The target was a polyketide cyclase/dehydrase from Actinomycetes.

Target sequence: MSTTLPEKPGSPENSGNPAEPLDVSGYSVTRCAWVATGPEQAYDLLSTVSNIGLWSPNAIRAQYEDGAGPWAGAWFRGRNRRGDSEWDSRSQVQKAERGTEFTYTVLGSVPVPIVRWRWTFTPYGQGTRLAQTWQLLAADPVLGTTYAELDALRDQTAASMEDTLVALAGWIAGNPAA

Starting minibinder: FKDAEKVIELFRESKIDEIIDFVVSRPGNKVGVVYEKDGDKLTRLKVVVVDENGKKVLSLRKDEDGEIEVEIL

Modelled complex:
């Protein structure tokens, strides 16, 4: 009986070197905030993806494809920046429950979902308790090729999530009709 | 940020909902940003208080050893 198995070779398409798939199952981050508007208003702000540049430090812009809106199955694309790098992303809405949940997945370099973003909304006092969750779904070189790179991505993402929530909370407080 | 001592007191005891209630009851502090653990690891708790313009006025962090970092802005 063998307790050790040969490792599976990686993709042959780009390098010819075998690679072990990274296990992304431990990569999930949740951040919470309270914002001074009701759950449906908070949902409308966040599900209107063209607003993303108001609070995200990394998203330049986003828009729904083909005049779509916030409903399950809708696609949106984004332009993103980190440091000197810019890239395009494509995302599909998975849940669009007004005032309750807005969830979407982001495609990788192979067009499969590699990241899930989930927003949940809960009434609290005269405002809303938000929870934002980032979760890796599948390995992809755009996320990183080592665990050290995935760990760095997680830490950078957690910091960006904090900045997003701070900016969002401040924007809402300064724009009470929003 | 003149209410920092009360927020720090509540934070030492991890009373996050009470921090929110206190902060939103005070003039000039309309929101708080409350953080939870990363993934499955309870190694850090962080609270940021913002003013009505979105400017951070207090940042608190607690690691798994219970040490608290305070930044009053």
């Amino acid at each position: 009986m063998s307790t050790t198995l040969p490792e599976k070779p990686g993709s042959p398409e780009n390098s010819g070197n075998p690679a072990e798939p990274l296990d992304v199952s431990g990569y999930s981050v949740t951040r919470c905030a309270w914002v001074a508007t009701g759950p449906e208003q908070a949902y409308d702000l966040l599900s209107t993806v063209s607003n993303i540049g108001l609070w995200s430090p990394n998203a330049i812009r986003a828009q729904y494809e083909d005049g779509a809106g916030p409903w399950a199955g809708a696609w949106f694309r984004g332009r993103n920046r980190r440091g000197d790098s810019e890239w395009d992303s494509r995302s599909q809405v998975q849940k669009a429950e007004r005032g309750t949940e807005f969830t979407y997945t982001v495609l990788g370099s192979v067009p499969v979902p590699i990241v899930r973003w989930r927003w949940t909304f809960t009434p609290y006092g005269q405002g809303t308790r938000l929870a934002q969750t980032w979760q890796l779904l599948a390995a992809d070189p755009v996320l990183g090729t080592t665990y050290a790179e995935l760990d760095a991505l997680r830490d950078q993402t957690a910091a960006s999530m904090e900045d997003t929530l701070v900016a969002l909370a401040g924007w809402i407080a300064g724009n009470p009709a929003a | 940020f003149k209410d920092a001592e009360k927020v720090i007191e509540l934070f030492r005891e991890s009373k996050i909902d009470e921090i929110i209630d206190f902060v939103v009851s005070r003039p000039g502090n309309k929101v708080g940003v409350v953080y939870e653990k990363d993934g499955d690891k309870l190694t850090r708790l962080k609270v940021v208080v913002v003013d009505e313009n979105g400017k951070k006025v207090l940042s608190l962090r607690k690691d798994e050893d219970g040490e608290i970092e305070v930044e009053i802005l």

All structures and binding effects here were computed predictions, not experimental measurements.

The mutant D21R/Y35W/K46A was predicted to weaken binding relative to the starting design, the initial template. The binder's Arg21 lost the hydrogen bond to target Tyr124, and Ala46 lost the salt bridge to target Glu162. New contacts from binder Trp35 and Arg44 apparently did not compensate.

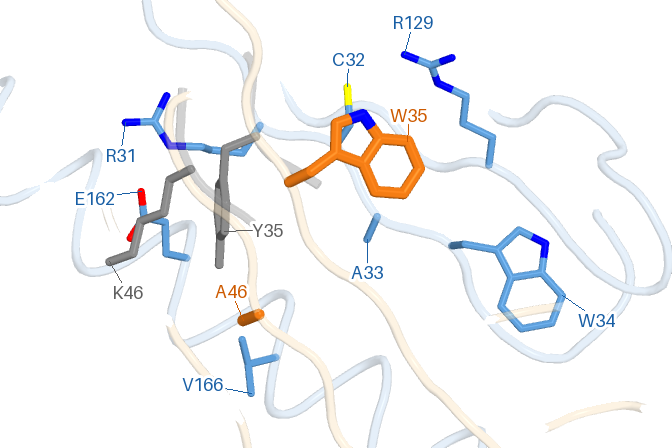
Y35W and K46A near target Cys32, Arg129 and Glu162, with old side chains gray, new ones orange and target residues blue. Only one of the repeated predictions is pictured each time, with dashes for its possible hydrogen bonds; the discussion ignores those that don't recur across predictions.

Where D17N, V34H and V48L were made, predicted affinity fell sharply, and the binder could not be placed reliably. Its Asp17 had formed a salt bridge with target Arg129, and its Val34 backbone had paired with target Cys32. Lost charge or added bulk could have been responsible.

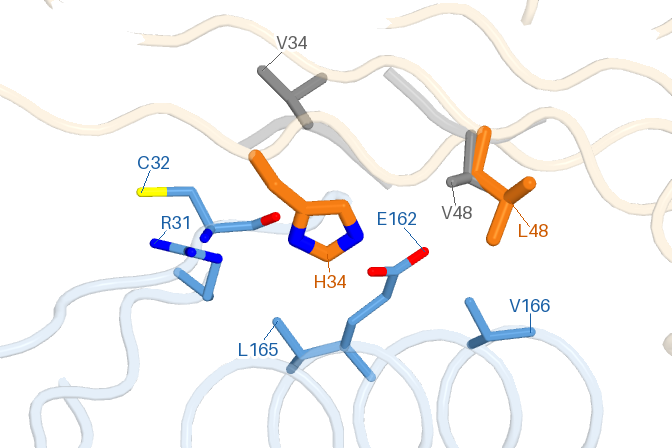
V34H and V48L overlaid on the template's pose, near target Cys32, Glu162 and Val166.

Modelling placed D21Y/Y35F/D38L far below the template, with no dependable binding geometry. The binder gave up the Asp21 carboxylate facing target Tyr124 and the Tyr35 hydroxyl near target Glu162, and either may have mattered. Its Asp38 had made no lasting contact.

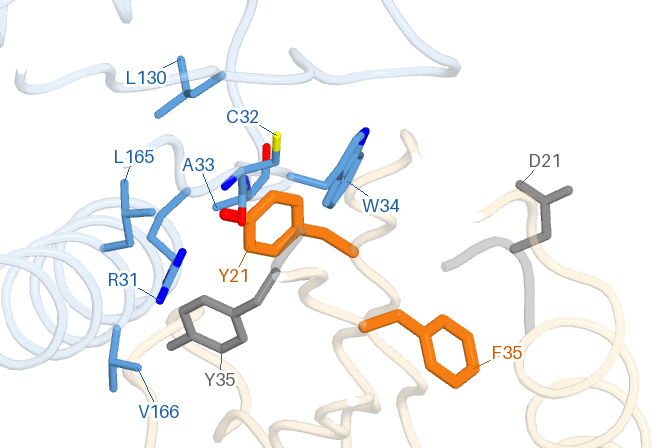
D21Y and Y35F overlaid on the template's pose, near target Arg31, Cys32 and Trp34.

In mutant G32K/V34A/V50A, predicted binding was greatly diminished, and no trustworthy complex emerged. Gly32 and Val34, in the binder's first strand, had made backbone hydrogen bonds to target Trp34 and Cys32, while its Val50 had rested against target Val166. Changing side-chain sizes here may have disturbed the pairing of the two strands.

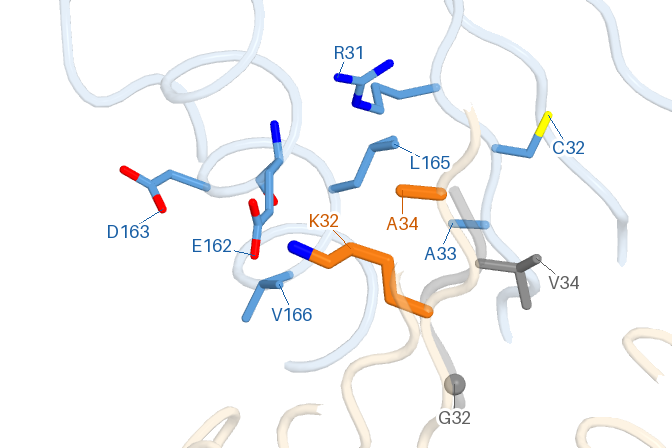
G32K and V34A overlaid on the template's pose, near target Cys32, Leu165 and Val166.

With V24T, K37Y and V50L, the binder was expected to bind less strongly. Its Thr24 still touched target Trp34, though with a more polar side chain, and its Leu50 met target Ala169 instead of Val166. Binder Tyr37 made no stable contact, and Arg44 took over the salt bridge from Lys46. No single cause could be separated out.

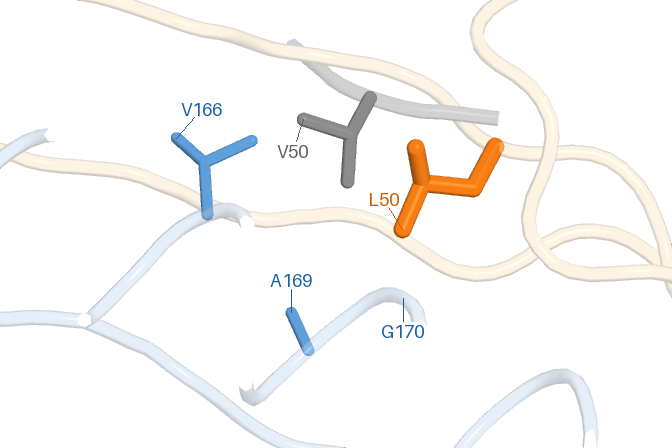
V50L beside target Val166, Ala169 and Gly170.

The computed call for Y35K was a large loss. Tyr35, in the binder's first strand, had lain against target Arg31 and Glu162 and hydrogen-bonded to the latter. With lysine, no reliable placement was found, perhaps because a flexible, positive chain substituted poorly for a ring beside an arginine.

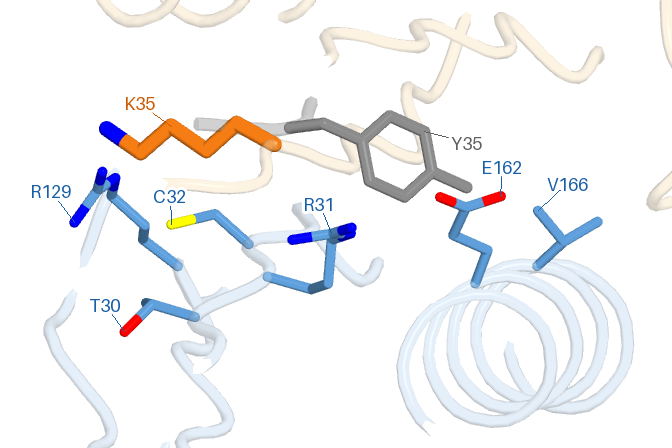
Y35K near target Arg31, Arg129 and Glu162.

The mutant E36A/K46Y/E64D was predicted to strengthen binding, and it became the template. In the binder's second strand, Tyr46 exchanged lysine's salt bridge for a hydrogen bond to target Glu162 and packed against both Glu162 and Val166. Tyrosine plausibly suited this partly charged, partly nonpolar patch, while binder Arg44 supplied the salt bridge. Binder Ala36 touched target Arg31 rather than Cys32, and binder Asp64 lay outside the interface. The binder also shifted on the target, and no one replacement could take the credit.

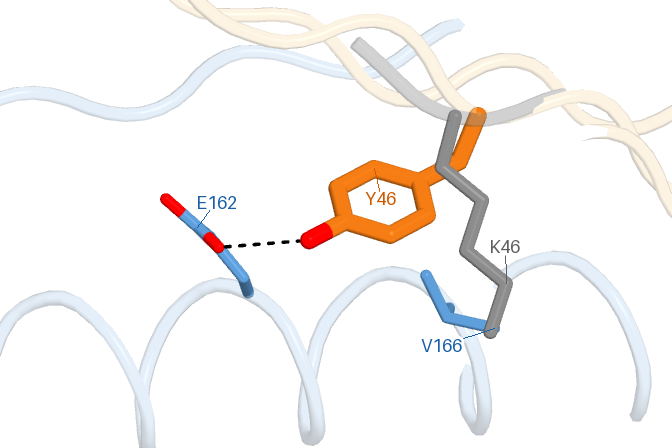
K46Y beside target Glu162 and Val166, with the old binder overlaid on the new pose.

Where V34R was made, modelled affinity dropped steeply, leaving no convincing complex. In the shifted template, binder Val34 nestled against Leu165 and Val166 on the target's helix. That nonpolar surface probably could not accommodate a long, charged side chain.

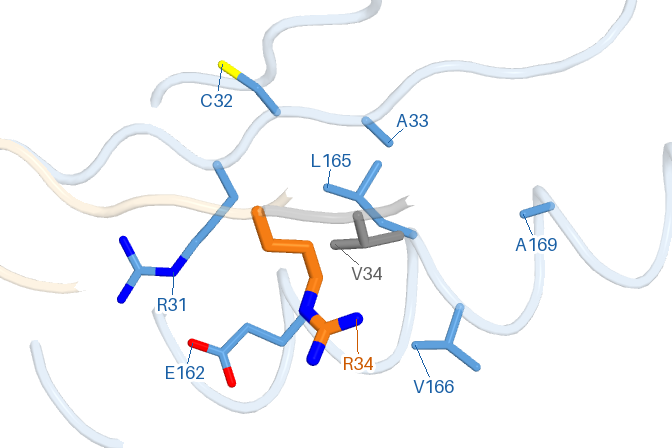
V34R near target Leu165, Val166 and Ala169.

The calculation placed A4R/S14N/K37L below the template. None of these binder positions, in the first helix, a loop and the first strand respectively, engaged the target before or after, so the contacts did not explain the decline.

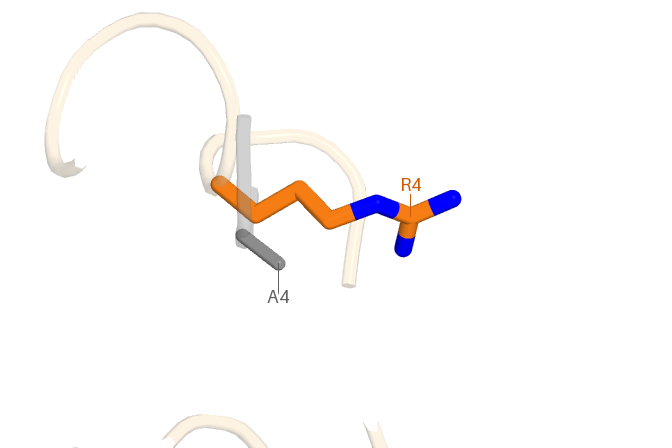
A4R, with no target residue close enough to draw.

In mutant K41R, predicted binding was greatly enhanced, and this replacement joined the template. Neither lysine nor arginine at this second-strand position held a contact with the target. Elsewhere, binder Tyr35 gained a hydrogen bond to target Arg129, and binder Asp21 and Val48 settled against target Tyr124 and Val166, although binder Val31 and Arg44 lost some packing. The benefit appeared indirect, and its route was unclear.

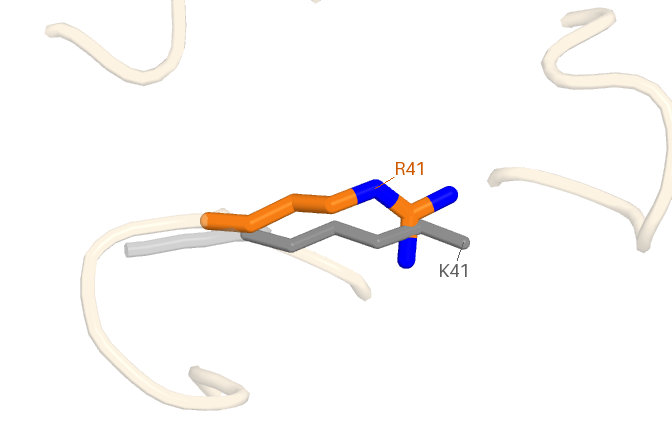
K41R, with no target residue within drawing range.

With K6E, the binder was expected to bind much less strongly. This charge reversal in its first helix lay outside the interface, yet its Tyr35 lost contact with target Ala33 and Arg129, and its Tyr46 stopped packing against target Glu162. The contacts did not reveal how the effect travelled.

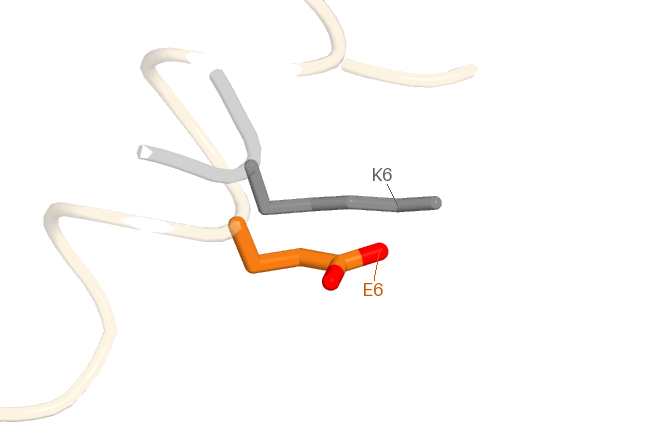
K6E, with the old binder overlaid on the new pose and no target residue nearby.

The predicted verdict on D21T/A36S/V48R was a large loss. Binder Thr21 kept the hydrogen bond to target Tyr124 but not the packing, and binder Ser36 let go of target Arg31. Binder Arg48 traded nonpolar contact with target Val166 for a salt bridge to Glu162. The added charge pair seemingly could not repay the lost packing.

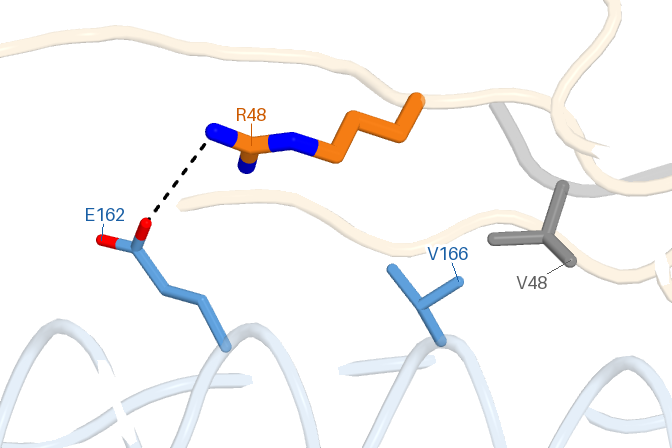
V48R beside target Glu162 and Val166, with the old binder overlaid on the new pose.

The mutant E13N/V34I/V49I was predicted to weaken binding markedly. Binder Ile34 still met target Leu165 and Val166, and positions 13 and 49 stayed clear of the interface. However, binder Tyr35 and Val50 parted from target Ala33 and Gly170. Isoleucine's extra carbon may have wedged the surfaces apart, though it was not tested alone.

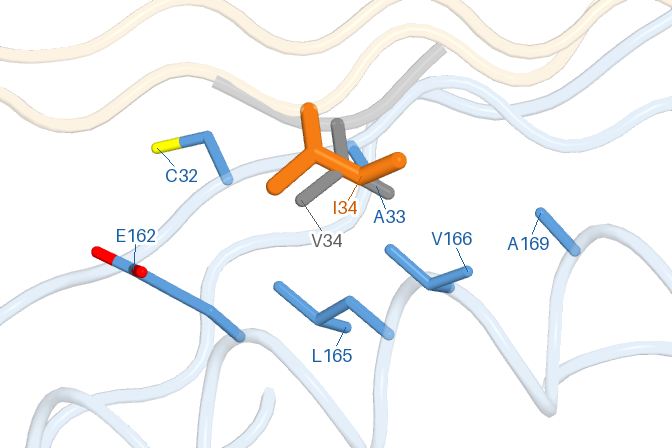
V34I near target Ala33, Leu165 and Val166.

Where K30L was made, computed affinity fell a long way. Leu30, in the binder's first strand, kept contact with target Ala173 and also reached Pro176, but binder Asp21 and Val50 lost packing against target Tyr124 and Gly170. The local gain may have come at the expense of the wider fit.

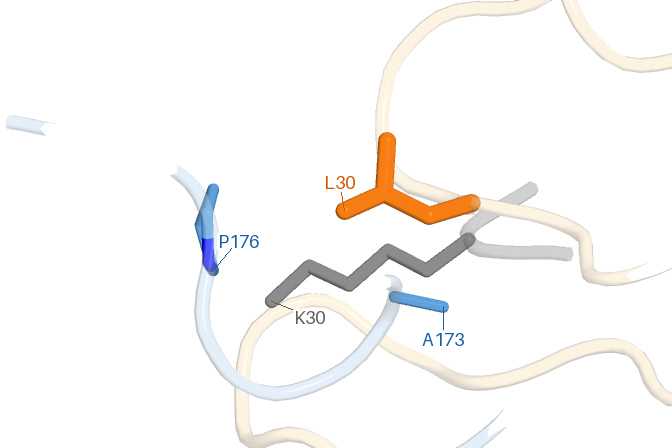
K30L beside target Ala173 and Pro176.

Modelling put I20A/Y35N/V50A far below the template. All three binder side chains shrank: Ala20 no longer reached target Trp34 and Tyr124, Asn35 kept only its backbone bond to target Cys32, and Ala50 lost target Gly170. The binder shifted, breaking its Asp17 salt bridge and bringing its Arg44 near the similarly charged target Arg31. The larger side chains had probably helped hold it in place.

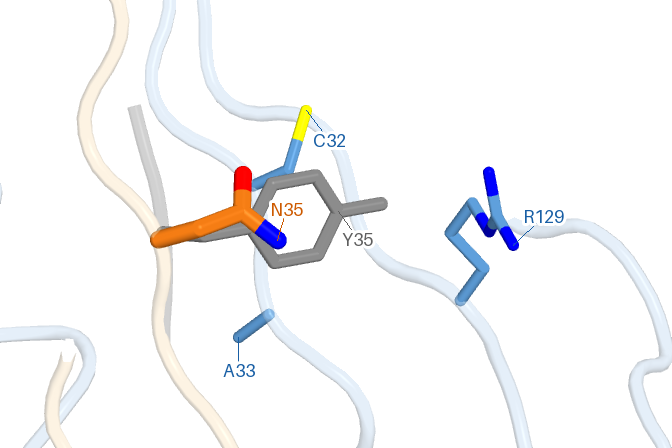
Y35N beside target Cys32, Ala33 and Arg129.

In mutant Y35D, predicted binding was diminished. Binder Asp35 retained the backbone bond and formed a salt bridge with target Arg129, but binder Asp17 lost its own bridge to that arginine. The ring's packing against target Cys32 and Ala33 also vanished, suggesting that the replacement sacrificed surface contact merely to relocate a charge pair.

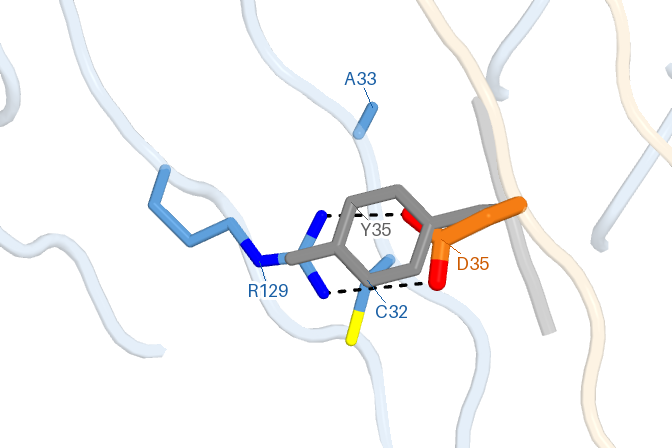
Y35D beside target Cys32, Ala33 and Arg129.

With I20L, Y35M and K55L, the binder was expected to bind less strongly. Its Leu20 added contact with target Arg129, and its Leu55 leaned on target Gly170, which binder Val50 left. Its Met35 kept only the backbone bond, so the missing ring and hydroxyl were again plausible contributors, alongside reduced packing around target Tyr124.

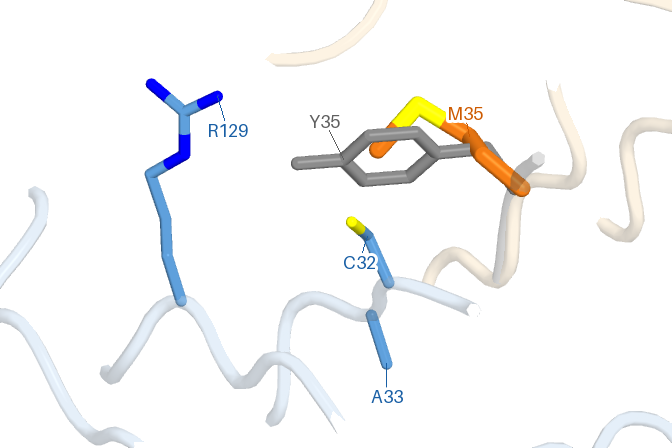
Y35M beside target Cys32, Ala33 and Arg129.

The best design overall carried E36A, K41R, K46Y and E64D. It was predicted to bind far better than the starting design, with a confidently modelled interface.

Final sequence: FKDAEKVIELFRESKIDEIIDFVVSRPGNKVGVVYAKDGDRLTRLYVVVVDENGKKVLSLRKDDDGEIEVEIL

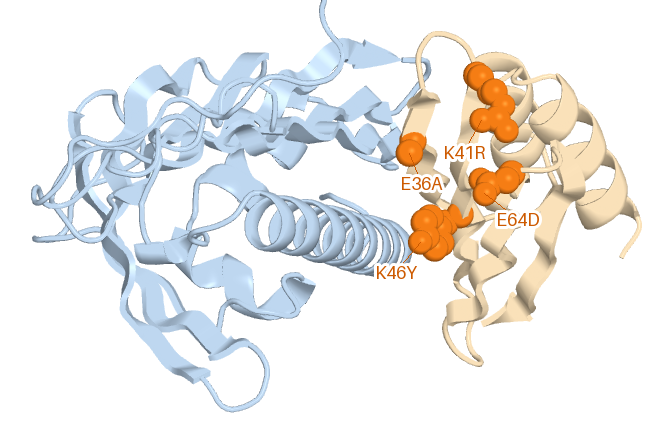
The whole final complex, with the target pale blue, the binder pale orange and side chains that differ from the start as orange spheres.

The predictions favored a binder whose first strand paired with a target strand, through backbone hydrogen bonds from binder Val33 and Tyr35 to target Trp34 and Cys32. Compact, nonpolar valine suited binder position 34, facing target Leu165 and Val166. Tyrosine suited position 35, combining ring packing with a hydrogen bond to target Arg129, and every mutant that replaced it fared worse.

On the binder's second helix, the favored arrangement had nonpolar Ile20 and Val24 covering target Trp34, with acidic Asp17 and Asp21 engaging target Arg129 and Tyr124. On its second strand, Arg44 and Tyr46 offered charge and hydrogen bonding to target Glu162, while Val48 and Val50 fitted against target Val166, Gly170 and Ala173. Outside the interface, the predictions preferred arginine to lysine at binder position 41 and lysine to glutamate at position 6, for reasons that remained unclear.

The predictions argued against leucine at binder position 30, bulk or charge at position 34, shrinking several packing side chains together, and trading close packing for a new salt bridge.